# Reading a minibinder's interface with an ACT domain protein

Our starting design is a 69-residue minibinder that lays its first strand alongside a strand of its target, the UPF0735 ACT domain-containing protein FYJ51_02525 from Erysipelotrichaceae.

The target sequence: MEKDYLIVSRKILPDYLDQVIQARDLLSSHEVSSVTEAVKKAGISRSTFYKYKDYVYRAEEDLGSTRKAVFSLLLRHEAGSLSEVLTAVSEHGGSVLTISQSLPVAGKASVLLALDISSMSCSLEELMKLLKSMKSVCSVHLDSME

The starting design: DKKIYFQAKVFNYDKNKFFVLLIFRLIDENGDYELVYLTYYFKKKSKKSPNELLLEALDKVSKELGVKI

Predicted structure:
């Protein structure tokens, strides 16, 4: 494990850490062209920015603190079945975290699909309806979410 | 047709890269099996989405292994 990070409540951290992240975002999005502009907009000093810029991240970026959903699907074991599901998920902003596919039984494969749903463009209910409508999908259940 | 079980795990490597670990268990007609582990690294800022890159990796490996996913 190459990370040396802790997950802590925002309540125990200095408030300016959010501004460090904001300044970094401004630079990466090209909303500003210099660190001087970025820190001025974010309301922090240059020294504060450089002290922390490589050490503080949003939880959803590095620490695995994202909105997640786990689905159980039963798919027809046919070429393209998994691809159709993943394409549909991707078109709605879902990102794959884990796929586990069991040995097929009676022409069907069980798939456990863990998704990052933080950036989804539709509700989980809408995604479930879409998946249930696909010929390749025999069943789908939402097992958990956070 | 070989029977397979597989897993794919997607990991953030850093703000610019992610990687995918693919694990295949291939089962032949005698019930014997082998494990194949593959790791692929990708840039987050590419023309293709991470899901598209994952699908391409799965497709490539499945063809090389002679299995259907």
């Amino acid at each position: 494990m190459e990370k040396d990070y802790l997950i802590v409540s925002r309540k125990i951290l200095p408030d300016y850490l959010d501004q460090v992240i904001q300044a970094r975002d401004l630079l990466s999005s090209h909303e500003v062209s210099s660190v001087t502009e970025a820190v001025k907009k974010a309301g922090i000093s240059r020294s504060t920015f450089y002290k922390y810029k490589d050490y503080v991240y949003r939880a959803e970026e590095d620490l695995g603190s994202t909105r997640k959903a786990v689905f159980s699907l039963l798919l027809r074991h046919e070429a393209g079945s998994l691809s159709e599901v993943l394409t549909a998920v991707s078109e709605h902003g879902g990102s794959v975290l884990t796929i586990s596919q069991s040995l097929p039984v009676a022409g069907k494969a069980s798939v456990l699909l863990a998704l990052d749903i933080s950036s989804m463009s539709c509700s989980l209910e809408e995604l479930m309806k879409l998946l249930k409508s696909m010929k390749s999908v025999c069943s789908v259940h939402l097992d958990s979410m956070e | 047709d070989k029977k397979i079980y597989f897993q794919a795990k997607v990991f953030n490597y850093d703000k610019n890269k992610f990687f995918v670990l693919l694990i295949f268990r291939l089962i032949d007609e005698n019930g014997d099996y082998e494990l194949v582990y593959l790791t692929y690294y990708f840039k987050k800022k590419s023309k293709k989405s991470p899901n598209e890159l994952l699908l391409e990796a799965l497709d490539k490996v499945s063809k090389e292994l002679g299995v259907k996913i």

Binder F6, A8 and V10 form backbone hydrogen bonds with target Q101, I99 and L97, respectively. Beside this pairing, the binder's helix rests N51, L54 and L55 on a patch made by target S83, L86, S90 and V96.

All structures and outcomes here are computed, not measured. Each trial edits the working design, meaning the best so far. Residues belong to the binder unless marked as the target's.

## The paired strands and their surroundings

Y40, on the third strand, has no steady contact with the target. How would you describe the impact of Y40F on predicted binding? Negligible, most likely. Phenylalanine, which lacks the hydroxyl, settles against target M1 without evident benefit, so we keep Y40.

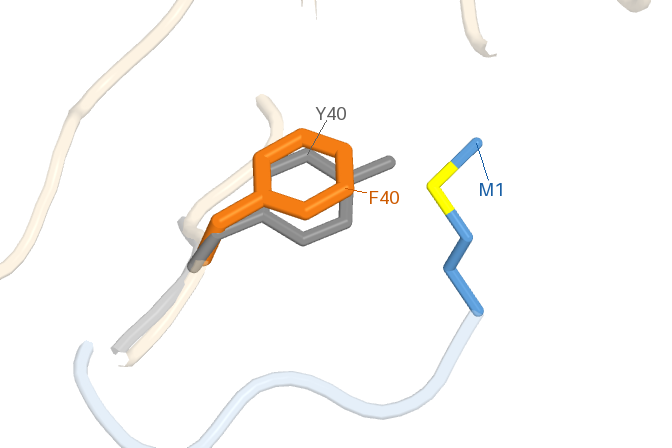
Y40F beside target M1, with the old side chain gray, the new one orange and target residues blue. Throughout, dashed lines are the polar contacts of just the one model drawn; the text counts only contacts that most of the models share.

A8 pairs with target I99, loop residue K68 leans on target H77, and I69 grazes target H77, E78, L82 and Q101. Is A8G+K68Q+I69P predicted to improve on the working design? No, it is a step backward, with no reliable placement on the target. Glycine may loosen the strand, or proline may constrain the tail.

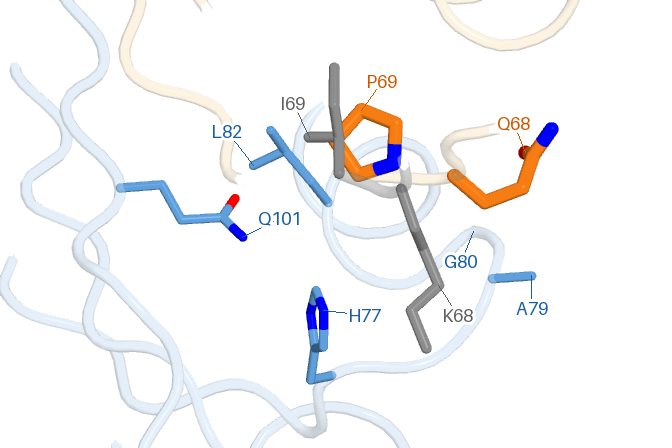
I69P and K68Q with target H77, A79, G80, L82 and Q101.

F6 nestles among target L82, I99 and Q101, V10 meets target V96 and L97, and loop residue N12 has no steady partner. Can we say that F6T+V10F+N12W outperforms the working design? No, it is predicted to underperform, and its position becomes uncertain. Shrinking one hydrophobic side chain while enlarging another could spoil the strand's fit.

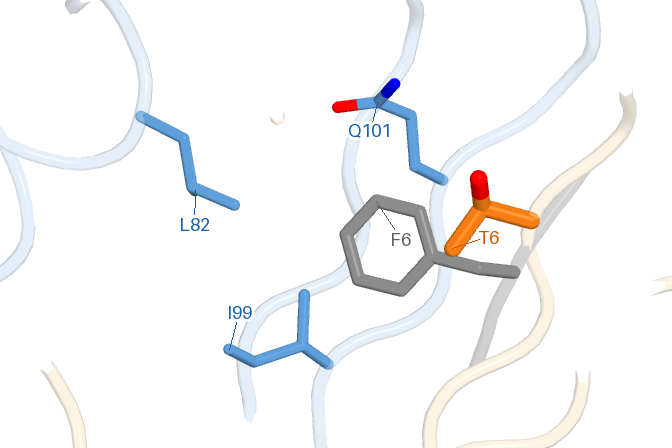
F6T among target L82, I99 and Q101.

K3 brushes target L103, F6 covers the patch around target I99, and L55 lies against target S83 and L86. Would K3R+F6L+L55R hurt how the binder sticks? Yes, it is predicted to hurt. No dependable arrangement emerges, perhaps because a ring is lost and a charge arrives near hydrophobic target L86.

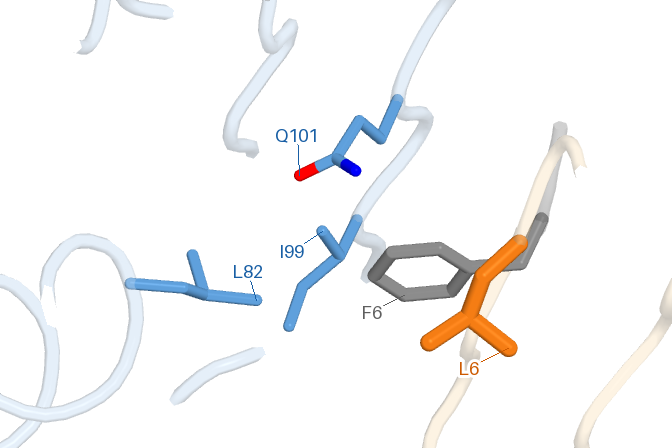
F6L with target L82, I99 and Q101.

Y5 touches target Q101 and S102, N51 hydrogen-bonds to the backbone of target G94 and V96, and L55 meets the target's helix. After Y5R+N51G+L55V, should the binder attach better? No, it is expected to attach less well, and where it sits is unclear. Glycine cannot supply asparagine's side-chain hydrogen bonds, which is one possible cause.

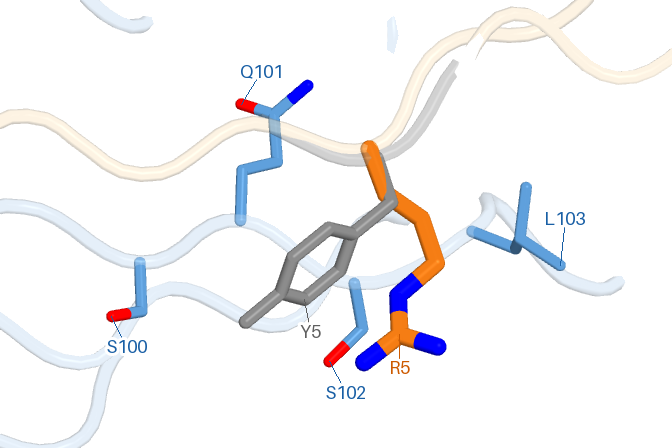
Y5R near target S100, Q101, S102 and L103.

L54 rests on target V96, while K3 skims target L103 and F6 reaches target L82 and I99. If we ordered K3L+F6M+L54N, should we expect better or worse binding? Worse, with no convincing bound structure. Flexible methionine and polar asparagine may cover these hydrophobic surfaces poorly.

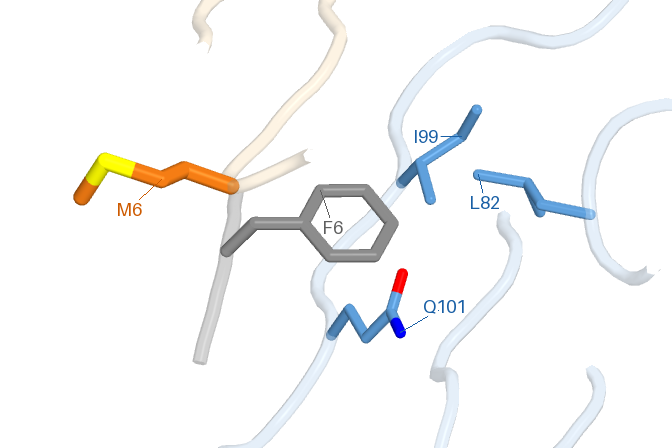
F6M beside target L82, I99 and Q101.

I4 lightly touches target S102 through P104, Q7 hydrogen-bonds to target S100, and helix residue L58 just reaches target L82. What impact should I4W+Q7K+L58F have on predicted binding? A negative one, most likely. The binder cannot be placed reliably, so crowding by the two larger rings is only a guess.

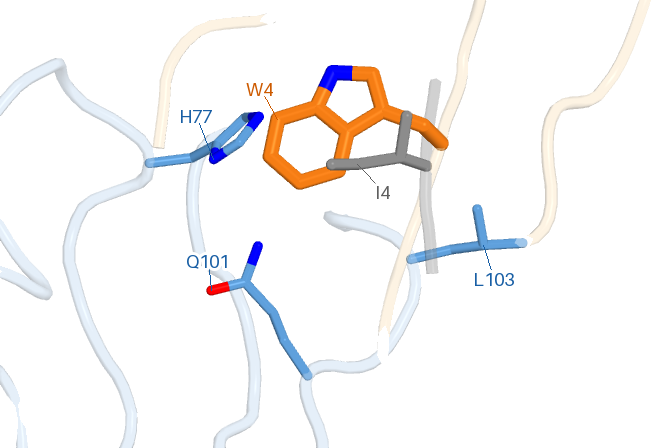
I4W with target H77, Q101 and L103.

Along the first strand, Q7 meets target S100 and K9 meets target T98, while F19 on the second has no lasting contact. Is Q7E+K9T+F19L a predicted improvement? No, it is a step backward, and there are no trustworthy contacts to explain why. The starting sequence remains our working design.

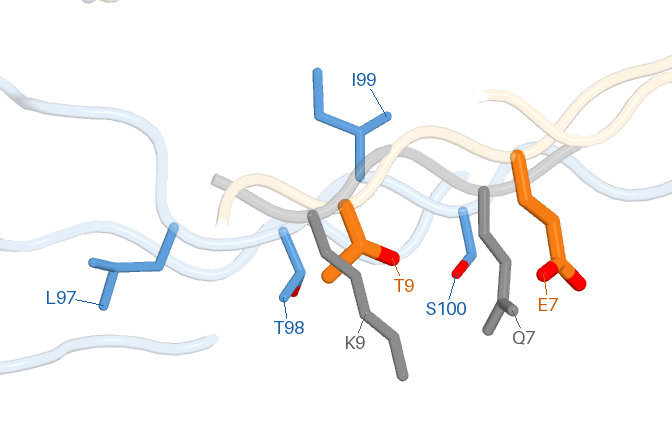
K9T and Q7E opposite target L97, T98, I99 and S100.

## The wider sheet, tail and helix

I27 on the second strand touches target L103, Y41 on the third has no steady partner, and K68 leans on target H77. Does I27V+Y41L+K68Q outperform the working design? Yes, it is predicted to, and all three edits carry forward.

V27 retains target L103, L41 gains a contact with target Y5, and Q68 hydrogen-bonds to target H77 through both backbone and side chain. Added hydrophobic packing and a secured tail could both help, but we cannot separate their contributions.

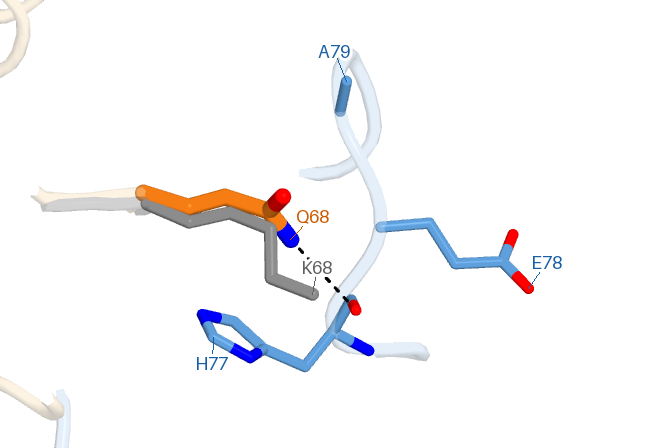
K68Q beside target H77, E78 and A79.

Q7 still hydrogen-bonds to target S100. Would Q7E alone hurt binding? No, the prediction shows no real effect. Glutamate stays against target S100 without the hydrogen bond, and Q68 loses its backbone bond to target H77. Neither bond appears essential, though we keep Q7.

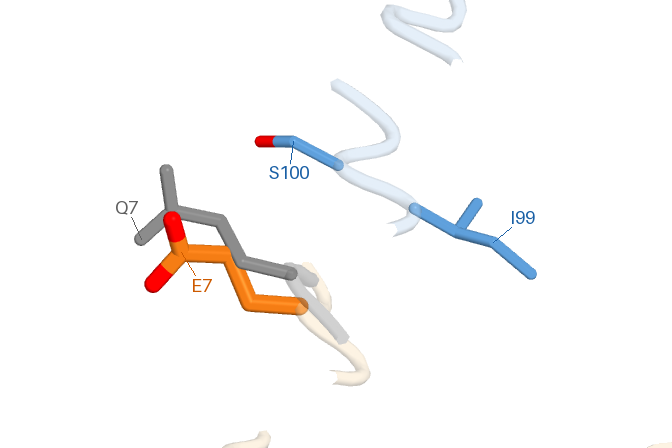
Q7E with target I99 and S100.

L55 bridges the two helices, touching target S83 and L86. After L55H, does the binder attach better? No, it is predicted to attach far less well, with no settled position. This lone edit suggests that a polar, rigid ring is a poor substitute for leucine beside target L86.

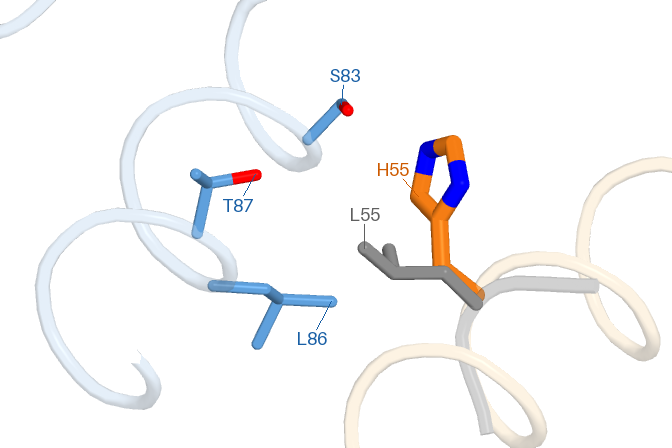
L55H facing target S83, L86 and T87.

## Along the first strand

F11 lies against A59 and E60 in a target loop. Suppose you are considering ordering F11L: should it bind better or worse? Worse, as predicted binding drops. Leucine retains only target A59, and a flat aromatic ring may suit this position better than a branched chain.

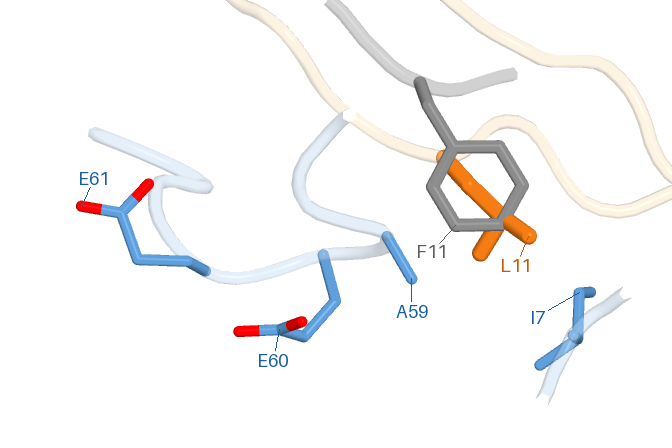
F11L near target I7, A59, E60 and E61.

A8 pairs with target I99. On the third strand, T39 hydrogen-bonds to the backbone of target Y5 and touches target I7, while Y40 grazes target K3. How does A8G+T39S+Y40F affect predicted binding? Very negatively, most likely, leaving no credible placement.

Y40F was neutral in the starting design, so suspicion falls on glycine and serine, which favor strands less than the residues they replace.

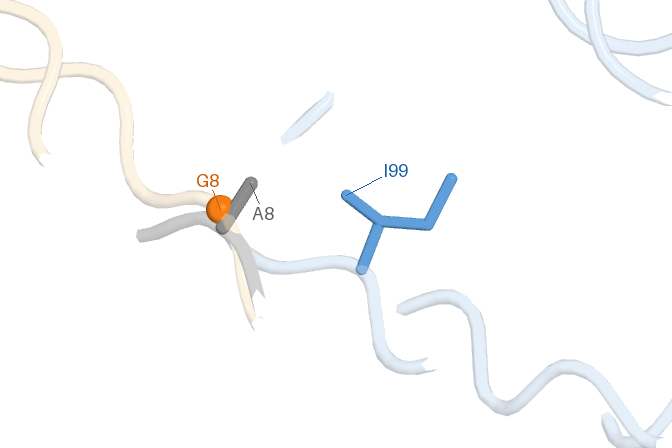
A8G opposite target I99.

The binder's own Y5 spreads over target Q101, S102 and L103. Is Y5S predicted to be an improvement? Yes, and it joins the working design. Serine keeps target S102 and L103, although Q7 loses its hydrogen bond to target S100. These reduced contacts do not explain the gain; perhaps a smaller side chain lets the strands settle more easily.

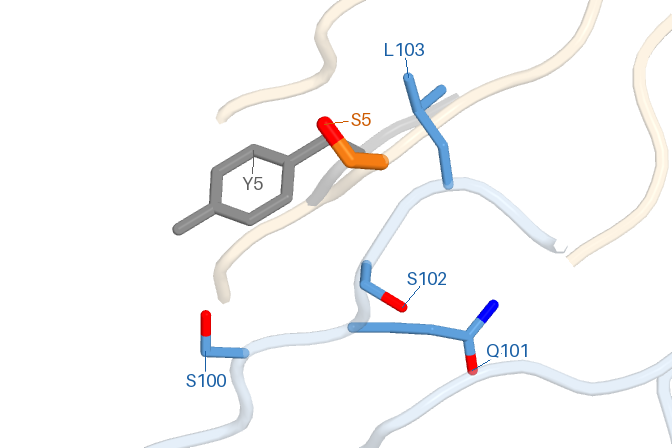
Y5S alongside target S100, Q101, S102 and L103.

K9 now touches target E60, E61 and T98, K3 skims target L103 and P104, and loop residue D14 brushes target Y57. Is it fair to say that K3V+K9R+D14S outperforms the working design? No, it is predicted to underperform.

V3 stays peripheral, R9 keeps only target T98, and S14 has no steady contact. I4 gains packing and a backbone bond with target L103, but S5 and V27 lose that residue, and Y13 loses its bond to the backbone of target R58. The losses may outweigh the gains.

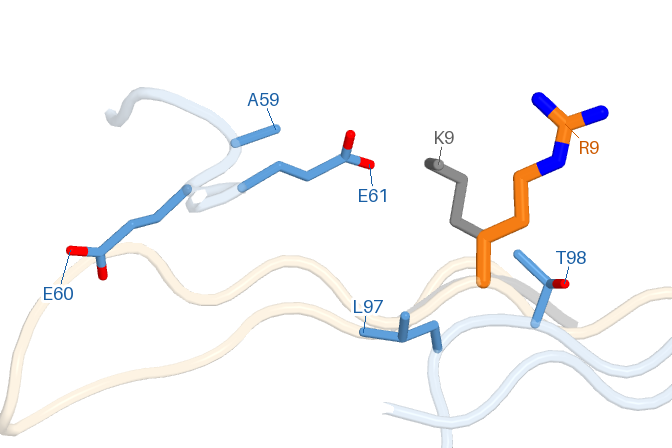
K9R with target A59, E60, E61, L97 and T98.

F6 still sits among target L82, I99 and Q101. Would F6I hurt how the binder sticks? Yes, it is predicted to hurt badly.

Isoleucine keeps its contact and backbone bond with target Q101 but loses target L82 and I99. Farther away, V10 loses target V96, L21 loses target I7, and Y13 loses its bond to target R58. Hydrophobicity alone seems insufficient: the ring's reach probably helps seat the whole sheet.

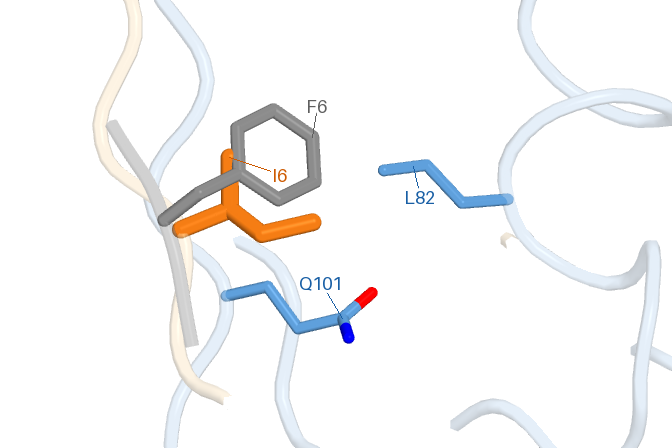
F6I beside target L82 and Q101.

I4 grazes target S102 through P104, F11 covers target A59 through E61, and L35 on the third strand has no steady contact. After I4A+F11Y+L35D, does the binder attach better? Yes, it is predicted to, and we keep all three edits.

A4 makes the same light contacts, Y11 keeps only target A59, and D35 finds no partner, so the contacts leave the gain unexplained. Both leucine and tyrosine at position 11 lose target E60, which hints that the ring matters more than that contact.

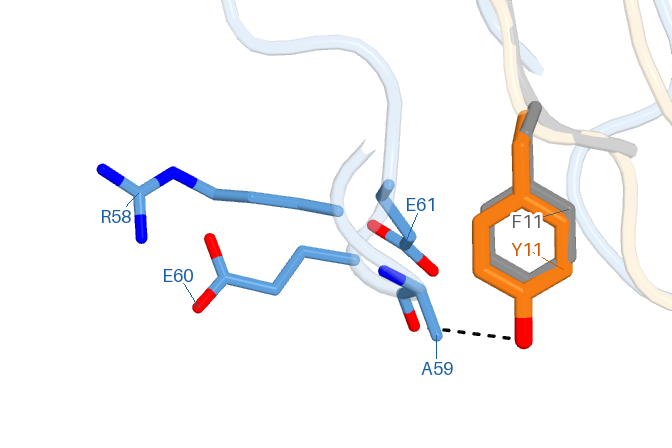
F11Y near target R58, A59, E60 and E61.

## The whole interface

The best design carries I4A+Y5S+F11Y+I27V+L35D+Y41L+K68Q. It has a confidently modelled interface and is predicted to bind far better than the start.

Its sequence: DKKASFQAKVYNYDKNKFFVLLIFRLVDENGDYEDVYLTYLFKKKSKKSPNELLLEALDKVSKELGVQI

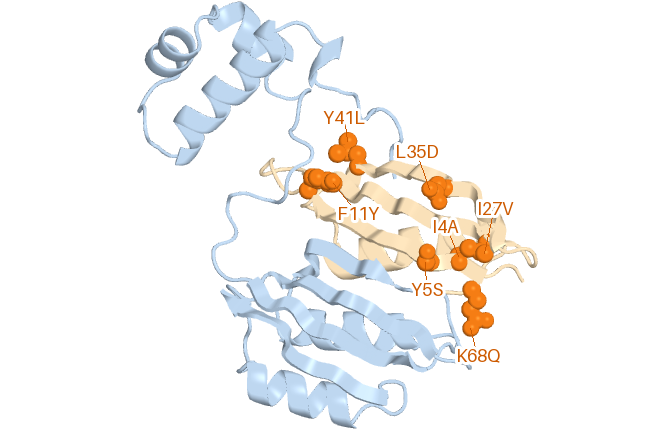
The final complex, with the target pale blue, the binder pale orange and side chains that differ from the start as orange spheres.

So what does this target want? The predictions favor a strand that pairs through positions 6, 8 and 10, with phenylalanine at 6 reaching target L82 and I99, and a helix that sets leucine at 55 against target L86. Single edits support those two side chains most strongly. They also favor small serine over tyrosine at 5, and an aromatic ring over leucine at 11, while position 7 accepts glutamine or glutamate.

With less certainty, since the edits came in groups, the predictions favor hydrophobic side chains at V10, L41 and L54, and side chains that hydrogen-bond to the target's backbone at T39, N51 and Q68. They argue most strongly against isoleucine at 6 and histidine at 55, and more tentatively against glycine at 8 in the paired strand.